Q: The target is the bacterial antitoxin HicB.

Target sequence: MSDNKYEINIVPNPHGGFYARIPDFPAIFTGGATAKEALRNAQEAIELMIEELEAEGEPLPEPKSTFSGHCNIRIPKELHRLLSRRAQEEGVSLNAVINYLLTRAVSREKASKRL

Starting minibinder: MSEIEKRAIEEVYFSINELNPDNPDVRDENGEVVLSKIEIREEEEGGSVRVYIRARSPKNPKKDYLFVFTLPR

The predicted pose of the binder on its target:
């Protein structure tokens, strides 16, 4: 059982079910009726490609998840509303509020570990 | 050609046409997808099959595309 270092983005298929985008392996196409199936198929496809590259003596792709600062998330509607309201009250973008709050939370977590 | 294989090939065309922003280079001069291998495995619970399909770029034989999806039996 191998660790997966490669980003897998599960996307709803407009025609039903789910597919996966794997930026580091653009030659892989996967899908399934459920997000769980699409994820499992993506993980297995990555493992197969890794085994083939290793058998051929080829280098593995370097993960493109180099933290570009761009990611897609889904949040509860209530949280989205609260964040948007705060952004309006402070006169900044929603993105700015999110970055500030997440940075603060991560910094507090690191400080707590030293305790 | 089995019904599962026909459905699998349809999924490959759908994936190429609808889901791939980079338009994989797997079509020959006639526009047909160059399939090199189809493997079908039963799922552990038997109500579906997992299908592995390889397609190869006719212009770059080192480009081998892998499609993996689950179909109901």
């Amino acid at each position: 059982m191998s660790d997966n270092k490669y980003e897998i983005n599960i996307v709803p298929n407009p025609h039903g079910g789910f597919y996966a985008r794997i930026p580091d392996f653009p030659a892989i196409f996967t899908g399934g009726a459920t997000a769980k199936e699409a994820l499992r198929n993506a993980q297995e496809a990555i493992e197969l490609m890794i085994e083939e590259l290793e058998a051929e003596g080829e280098p593995l792709p370097e993960p493109k998840s180099t933290f570009s600062g761009h990611c897609n998330i889904r949040i509860p509607k209530e949280l989205h509303r609260l964040l948007s309201r705060r952004a309006q009250e402070e006169g900044v973008s929603l993105n700015a509020v999110i970055n500030y709050l997440l940075t603060r939370a991560v910094s507090r977590e690191k400080a707590s570990k030293r305790l | 050609m089995s019904e599962i294989e026909k459905r699998a090939i349809e999924e490959v065309y759908f994936s190429i046409n609808e889901l791939n922003p980079d338009n994989p280079d797997v079509r020959d001069e006639n526009g047909e997808v160059v399939l090199s291998k189809i493997e079908i495995r039963e799922e552990e619970e038997g109500g579906s099959v997992r299908v592995y399909i390889r397609a190869r770029s006719p212009k770059n034989p080192k480009k081998d595309y892998l499609f993996v999806f689950t179909l109901p039996r």

A: All structures and binding effects discussed here are predicted by computation, not measured in a laboratory.

Q: What does V68S do to the starting design, our first parent?

A: Binder Val68, on strand 3, pairs its backbone with target Phe29 and Gly31 and rests against Thr30, Asn41 and Ala45. The mutant ranks worse and is set aside. It has no reliable docking position, but serine is probably too small and polar for this spot.

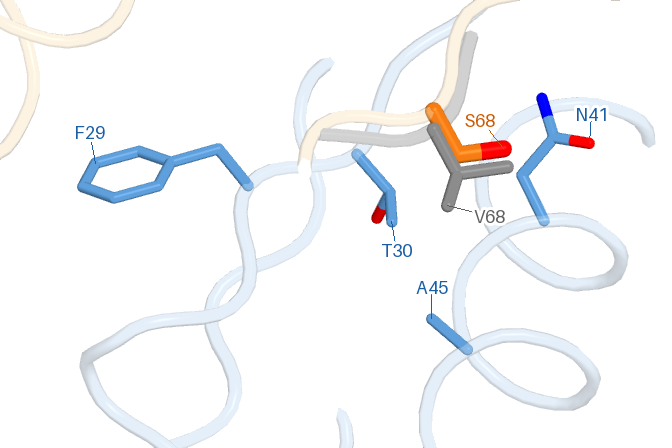
V68S, with the old side chain in gray, the new one in orange, and target Phe29, Thr30, Asn41 and Ala45 in blue. These views use one predicted model apiece and draw its polar contacts as dashes; the text follows the consensus of the predictions, so the two can differ.

Q: What about Y65R+F67K, on the same strand?

A: Both aromatic rings lie against target Phe29, and binder Tyr65 also touches target Ala27. With the pair replaced, the modelled interface deteriorates sharply, and the binder's placement becomes uncertain. Flexible, charged side chains likely cover this nonpolar patch poorly, though their separate effects are unknown.

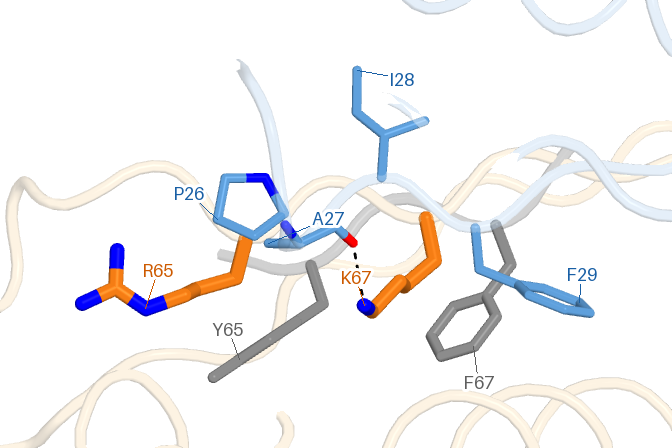
Y65R+F67K beside target Pro26, Ala27, Ile28 and Phe29.

Q: How does R50L fare?

A: Binder Arg50, on strand 2, forms a salt bridge with target Glu44 and a hydrogen bond with Asn41, while pressing against the target's positive Arg40. This mutant is predicted to bind far more tightly and becomes the parent. Leucine only grazes target Asn41 and Glu44, and binder Glu43 loses its bridge to target Arg40. On the binder's helix, Glu11 and Ser15 now reach target Tyr19, and Ile16 meets target Phe29. Relief of charge repulsion plausibly outweighs the lost bonds.

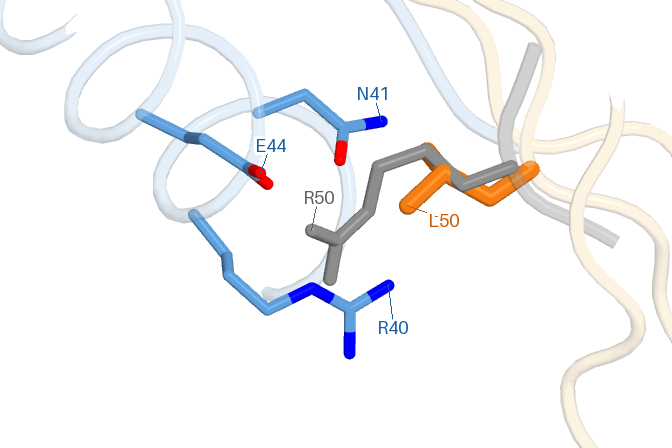
R50L facing target Arg40, Asn41 and Glu44.

Q: With that carried forward, what comes of D64R?

A: Asp64, in a binder loop, sits near another negative charge, target Glu52. The modelled interaction gets weaker, so the parent stays. Arginine does touch target Met49 and bridge to Glu56 and Glu58, but the binder's helix loses contacts with target Tyr19 and Pro14 while gaining one with Asn13. The local attraction may come at a cost elsewhere.

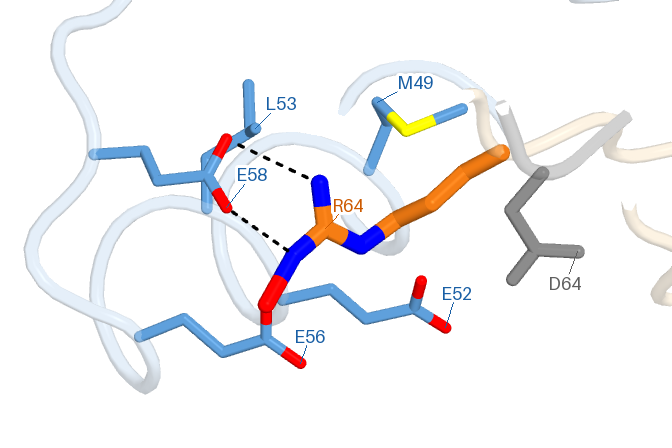
D64R among target Met49, Glu52, Glu56 and Glu58.

Q: And V68S on this parent?

A: The valine still lies against target Thr30, Asn41 and Ala45, with its backbone pairing intact. Here the mutant ranks far worse, and no dependable complex emerges. Serine has the same backbone groups, which suggests that the valine's nonpolar side chain is what is missed.

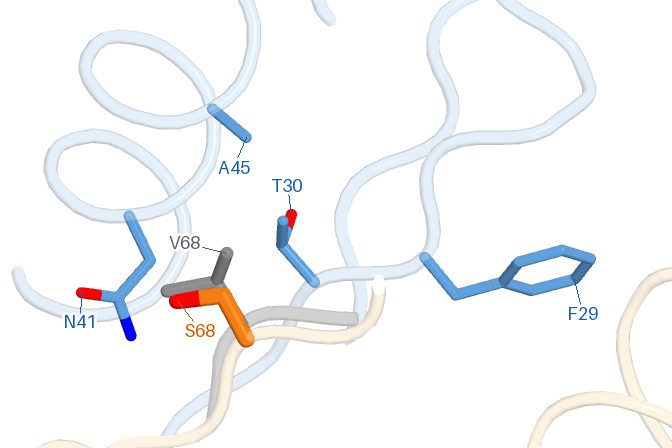
V68S near target Phe29, Thr30, Asn41 and Ala45.

Q: What happens with Y52L?

A: From strand 2, binder Tyr52 hydrogen-bonds to target Glu44 and leans on both Glu44 and Leu48. The leucine version is predicted to bind much more weakly. Its contacts are uncertain, but leucine has neither the broad ring nor the hydroxyl, and either could matter against this target helix.

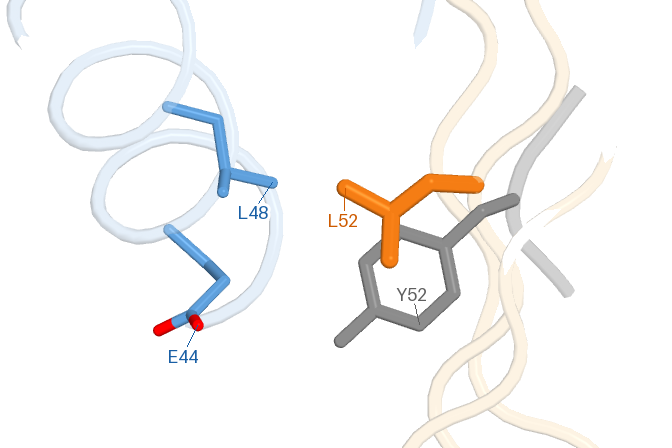
Y52L opposite target Glu44 and Leu48.

Q: How about E18V+V68I?

A: Glu18, on the binder's helix, touches target Pro14 and Tyr19, while binder Val68 sits against target Thr30, Asn41 and Ala45. The modelled interface improves, and both replacements are kept. Valine retains the glutamate's partners, and isoleucine adds target Glu44 to the existing contacts. Binder Phe14 also gains target Pro14 and Tyr19, and binder Leu19 reaches target Arg21. Fuller nonpolar packing is a likely reason, although neither replacement can be credited alone.

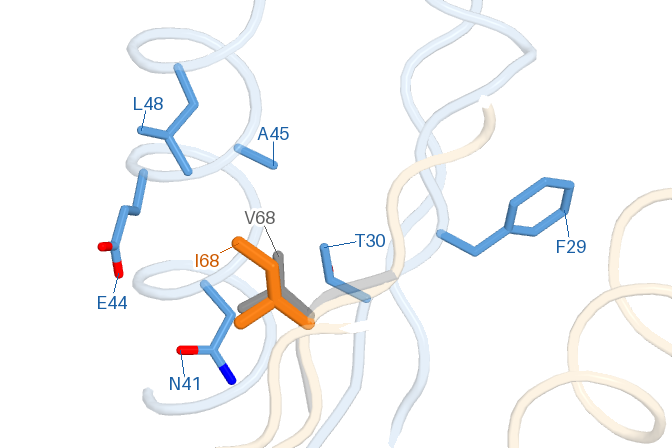
V68I with target Thr30, Asn41, Glu44 and Ala45.

Q: What is the effect of S15D+F69I?

A: Binder Ser15, on the helix, and Phe69, on strand 3, both touch target Tyr19, and the phenylalanine also covers target Thr30 and Gly31. The modelled interaction gets far weaker, leaving no trustworthy arrangement to inspect. A charge beside the target's ring, the loss of the binder's ring, or both could be responsible.

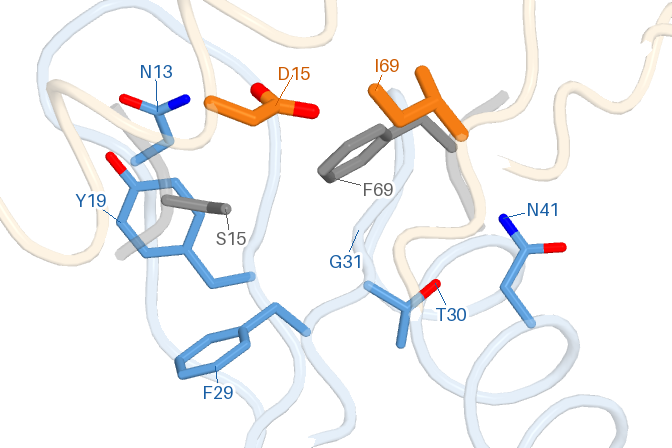
S15D+F69I around target Tyr19, Phe29, Thr30 and Gly31.

Q: Where does L19S+I68T land?

A: Leu19, on the binder's helix, nestles among target Val11, Tyr19, Arg21 and Phe29. Binder Ile68 spans target Thr30, Asn41, Glu44 and Ala45. This pair ranks far worse than the parent and cannot be placed with confidence. Both side chains become smaller and more polar, probably thinning the hydrophobic contact at two sites.

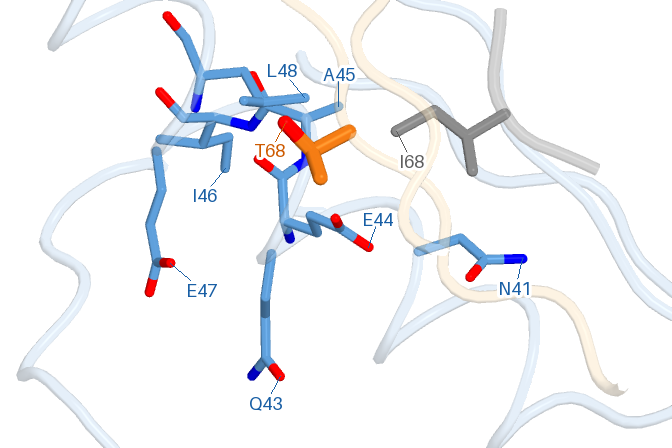
I68T, overlaid on the parent's pose, near target Asn41, Glu44, Ala45 and Leu48.

Q: What does the reversal L50R do?

A: Binder Leu50 makes only glancing contact with target Asn41 and Glu44. On restoring arginine, the modelled interface deteriorates greatly. The bonds to those two residues return, as does the close approach to target Arg40, while binder Glu11 loses its hydrogen bond to target Tyr19 and binder Phe14 leaves target Pro14 and Tyr19. This supports the idea that leucine helps mainly by avoiding repulsion.

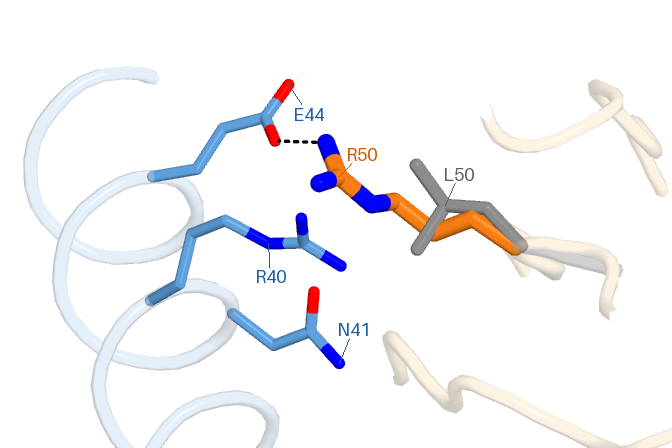
L50R beside target Arg40, Asn41 and Glu44.

Q: And N20Y+I68H?

A: Asn20, in a binder loop, touches target Phe29, and binder Ile68 lies between target Thr30 and the helix bearing Asn41, Glu44 and Ala45. The mutant is predicted to bind far more weakly. Tyrosine still touches target Phe29. Histidine keeps the backbone pairing and hydrogen-bonds to target Asn41 and Glu44, but no longer rests on Thr30 or Ala45, and binder Tyr52 loses its hold on target Glu44. New polar bonds seem a poor trade for that fit, though the added tyrosine may share the blame.

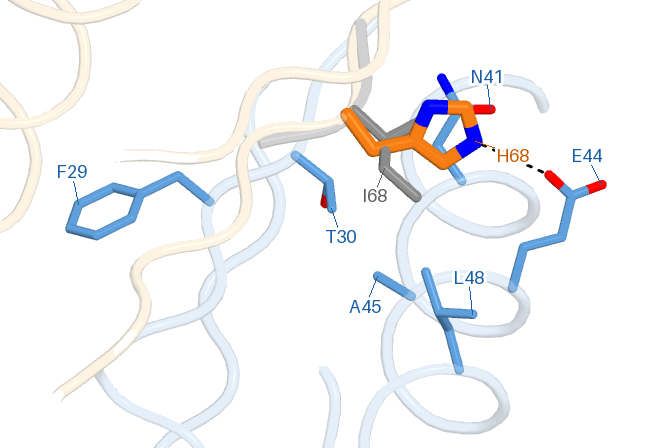
I68H amid target Thr30, Asn41, Glu44 and Ala45.

Q: How does N20D+D64R compare?

A: Binder Asn20 lies against target Phe29, and in this parent binder Asp64 only brushes target Ala27 and Met49. The modelled interaction gets stronger, making this the new parent. The new aspartate keeps the contact with target Phe29, and arginine forms a salt bridge with target Glu56. Binder Glu11 adds a hydrogen bond to target Asn13, and binder Leu19 a backbone hydrogen bond to target Arg21. Since D64R alone ranks worse on an earlier parent, the gain could reflect N20D, the combination or the changed background.

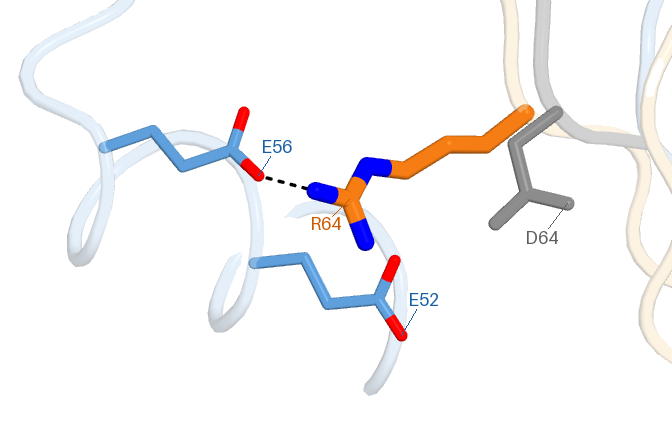
D64R near target Glu52 and Glu56.

Q: What follows from E45W+R64H?

A: Binder Glu45, on strand 1, pairs with target Arg40, and binder Arg64 with target Glu56. The mutant ranks much worse, and its binding geometry is unresolved. Tryptophan is uncharged and histidine mostly so, so losing one or both salt bridges is a plausible cause, as is the added bulk.

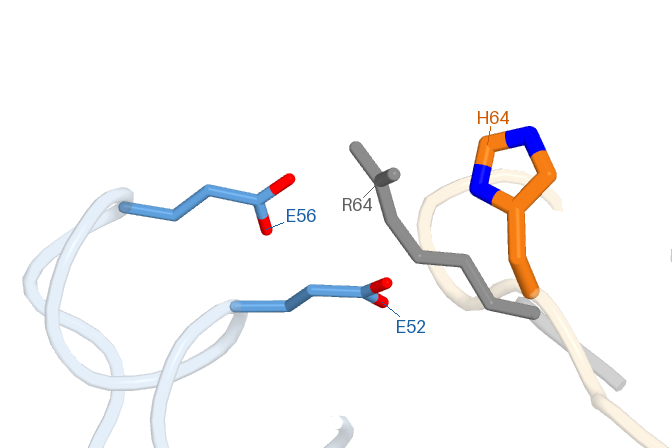
R64H, superimposed on the parent's pose, with target Glu52 and Glu56.

Q: What about V18M+I68S?

A: Binder Val18 touches target Pro14 and Tyr19, and binder Ile68 fills the space by target Thr30, Asn41, Glu44 and Ala45. The modelled interface deteriorates substantially. Methionine finds no lasting partner. Serine keeps the strand pairing and hydrogen-bonds to target Thr30, but loses touch with the target's helix. That fits a need for nonpolar bulk at binder position 68, although both replacements give up packing.

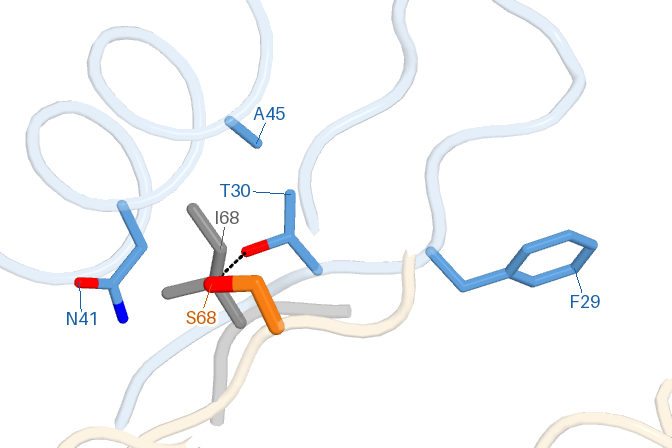
I68S, with the parent laid onto the mutant's pose, beside target Phe29, Thr30, Asn41 and Ala45.

Q: How does E45A+Y52F turn out?

A: Binder Glu45 bridges to target Arg40, while binder Tyr52 lies on target Glu44 and Leu48 and hydrogen-bonds to the former. This mutant is predicted to bind much more weakly, with no convincing placement. Alanine removes the charge and phenylalanine the hydroxyl, so at least one of these polar groups probably matters.

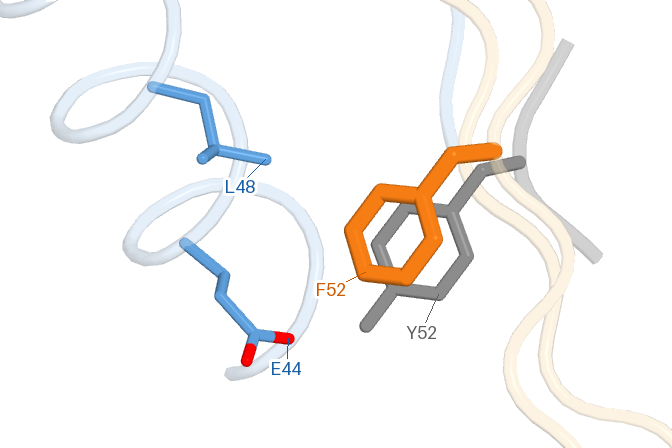
Y52F next to target Glu44 and Leu48.

Q: And E11M+E45D?

A: Binder Glu11 hydrogen-bonds to target Asn13 and Tyr19, and binder Glu45 has its bridge to target Arg40. With these replacements, the modelled interaction gets much weaker. Neither new residue holds a steady contact, and binder Phe14 and Ser15 slip off target Tyr19. Methionine cannot reproduce the hydrogen bonds, and aspartate, despite keeping the charge, may be too short for the bridge.

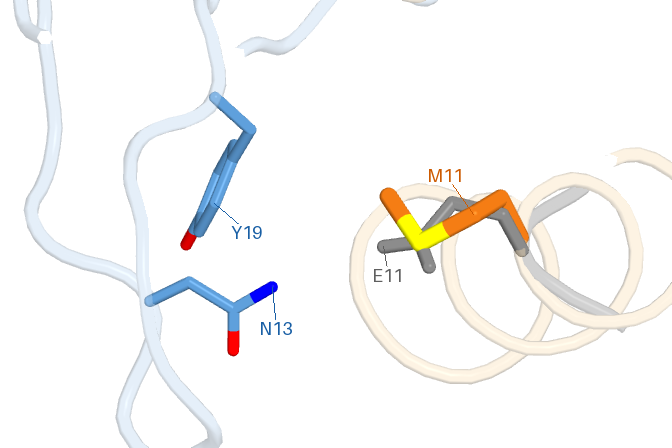
E11M alongside target Asn13 and Tyr19.

Q: What does E11W+S15Y do?

A: Both of these binder helix residues touch target Tyr19, and the glutamate hydrogen-bonds to it and to target Asn13. The result ranks far worse. Tryptophan merely skims target Asn13 and His15. The new tyrosine bonds to target Asn13 and lies against Tyr19 and Phe29, but binder Phe14 loses target Pro14 and Tyr19, and binder Ile16 loses target Phe29. The larger rings may keep the helix from seating as before.

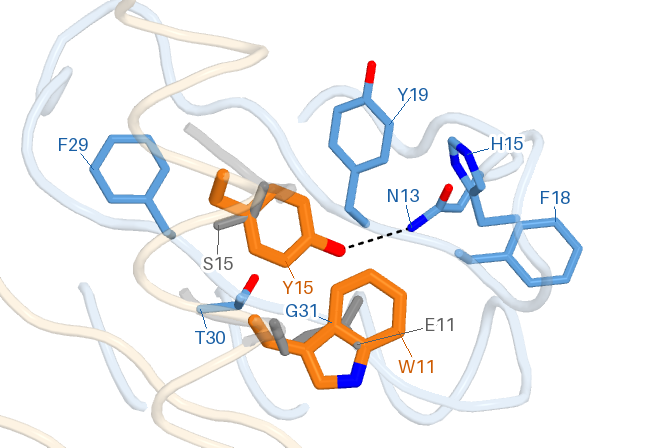
E11W+S15Y with target Asn13, His15, Tyr19 and Phe29.

Q: How does F14I fare?

A: Phe14, on the binder's helix, rests against target Pro14, His15 and Tyr19. With isoleucine there, the binder is predicted to bind far more weakly, and its position is uncertain. A branched side chain probably cannot match a flat aromatic face against these three rings.

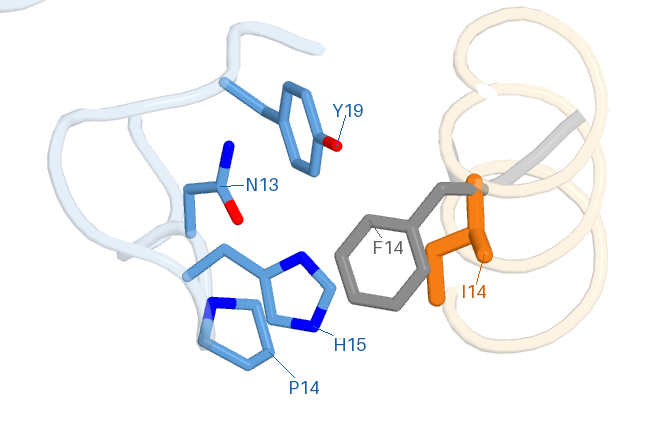
F14I, placed on the parent's pose, near target Asn13, Pro14, His15 and Tyr19.

Q: Which design ranks best overall?

A: The one carrying E18V+N20D+R50L+D64R+V68I. It ranks far better than the starting design, and its interface is predicted with confidence.

Its sequence: MSEIEKRAIEEVYFSINVLDPDNPDVRDENGEVVLSKIEIREEEEGGSVLVYIRARSPKNPKKRYLFIFTLPR

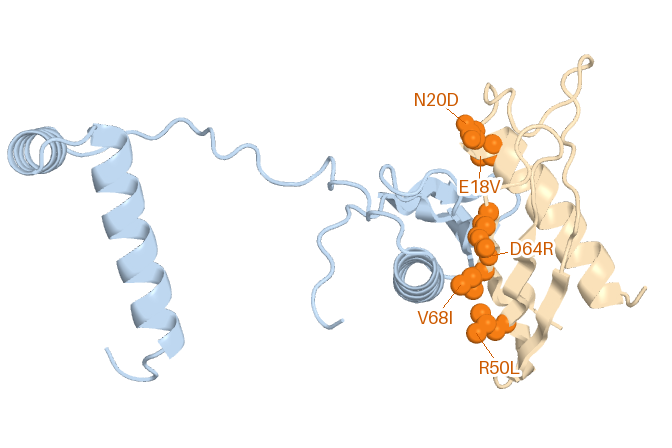
The whole final complex, with the target in pale blue, the binder in pale orange and the side chains that differ from the start as orange spheres.

Q: What does this target want from a binder?

A: The predictions favor a binder strand whose Leu66, Ile68 and Thr70 pair backbone to backbone with target Ala27, Phe29 and Gly31. Binder position 68 suits a branched nonpolar side chain, and every mutant with serine, threonine or histidine there ranks worse. Around it, the binder's aromatic Tyr65, Phe67 and Phe69 cover the patch around target Phe29 and Tyr19, though the evidence for them comes from paired replacements.

On the binder's helix, the favored arrangement has an aromatic Phe14, nonpolar Val18 and Leu19, a small Ser15 and a hydrogen-bonding Glu11. Facing the target's helix, it has binder Tyr52 against target Glu44 and Leu48, with salt bridges from binder Glu45, Arg54 and Arg64 to target Arg40, Glu52 and Glu56, respectively.

At binder position 50, the predictions favor neutral leucine over a positive arginine beside target Arg40. They also argue against stripping aromatic rings from the interface, or adding polar bonds at the expense of existing packing.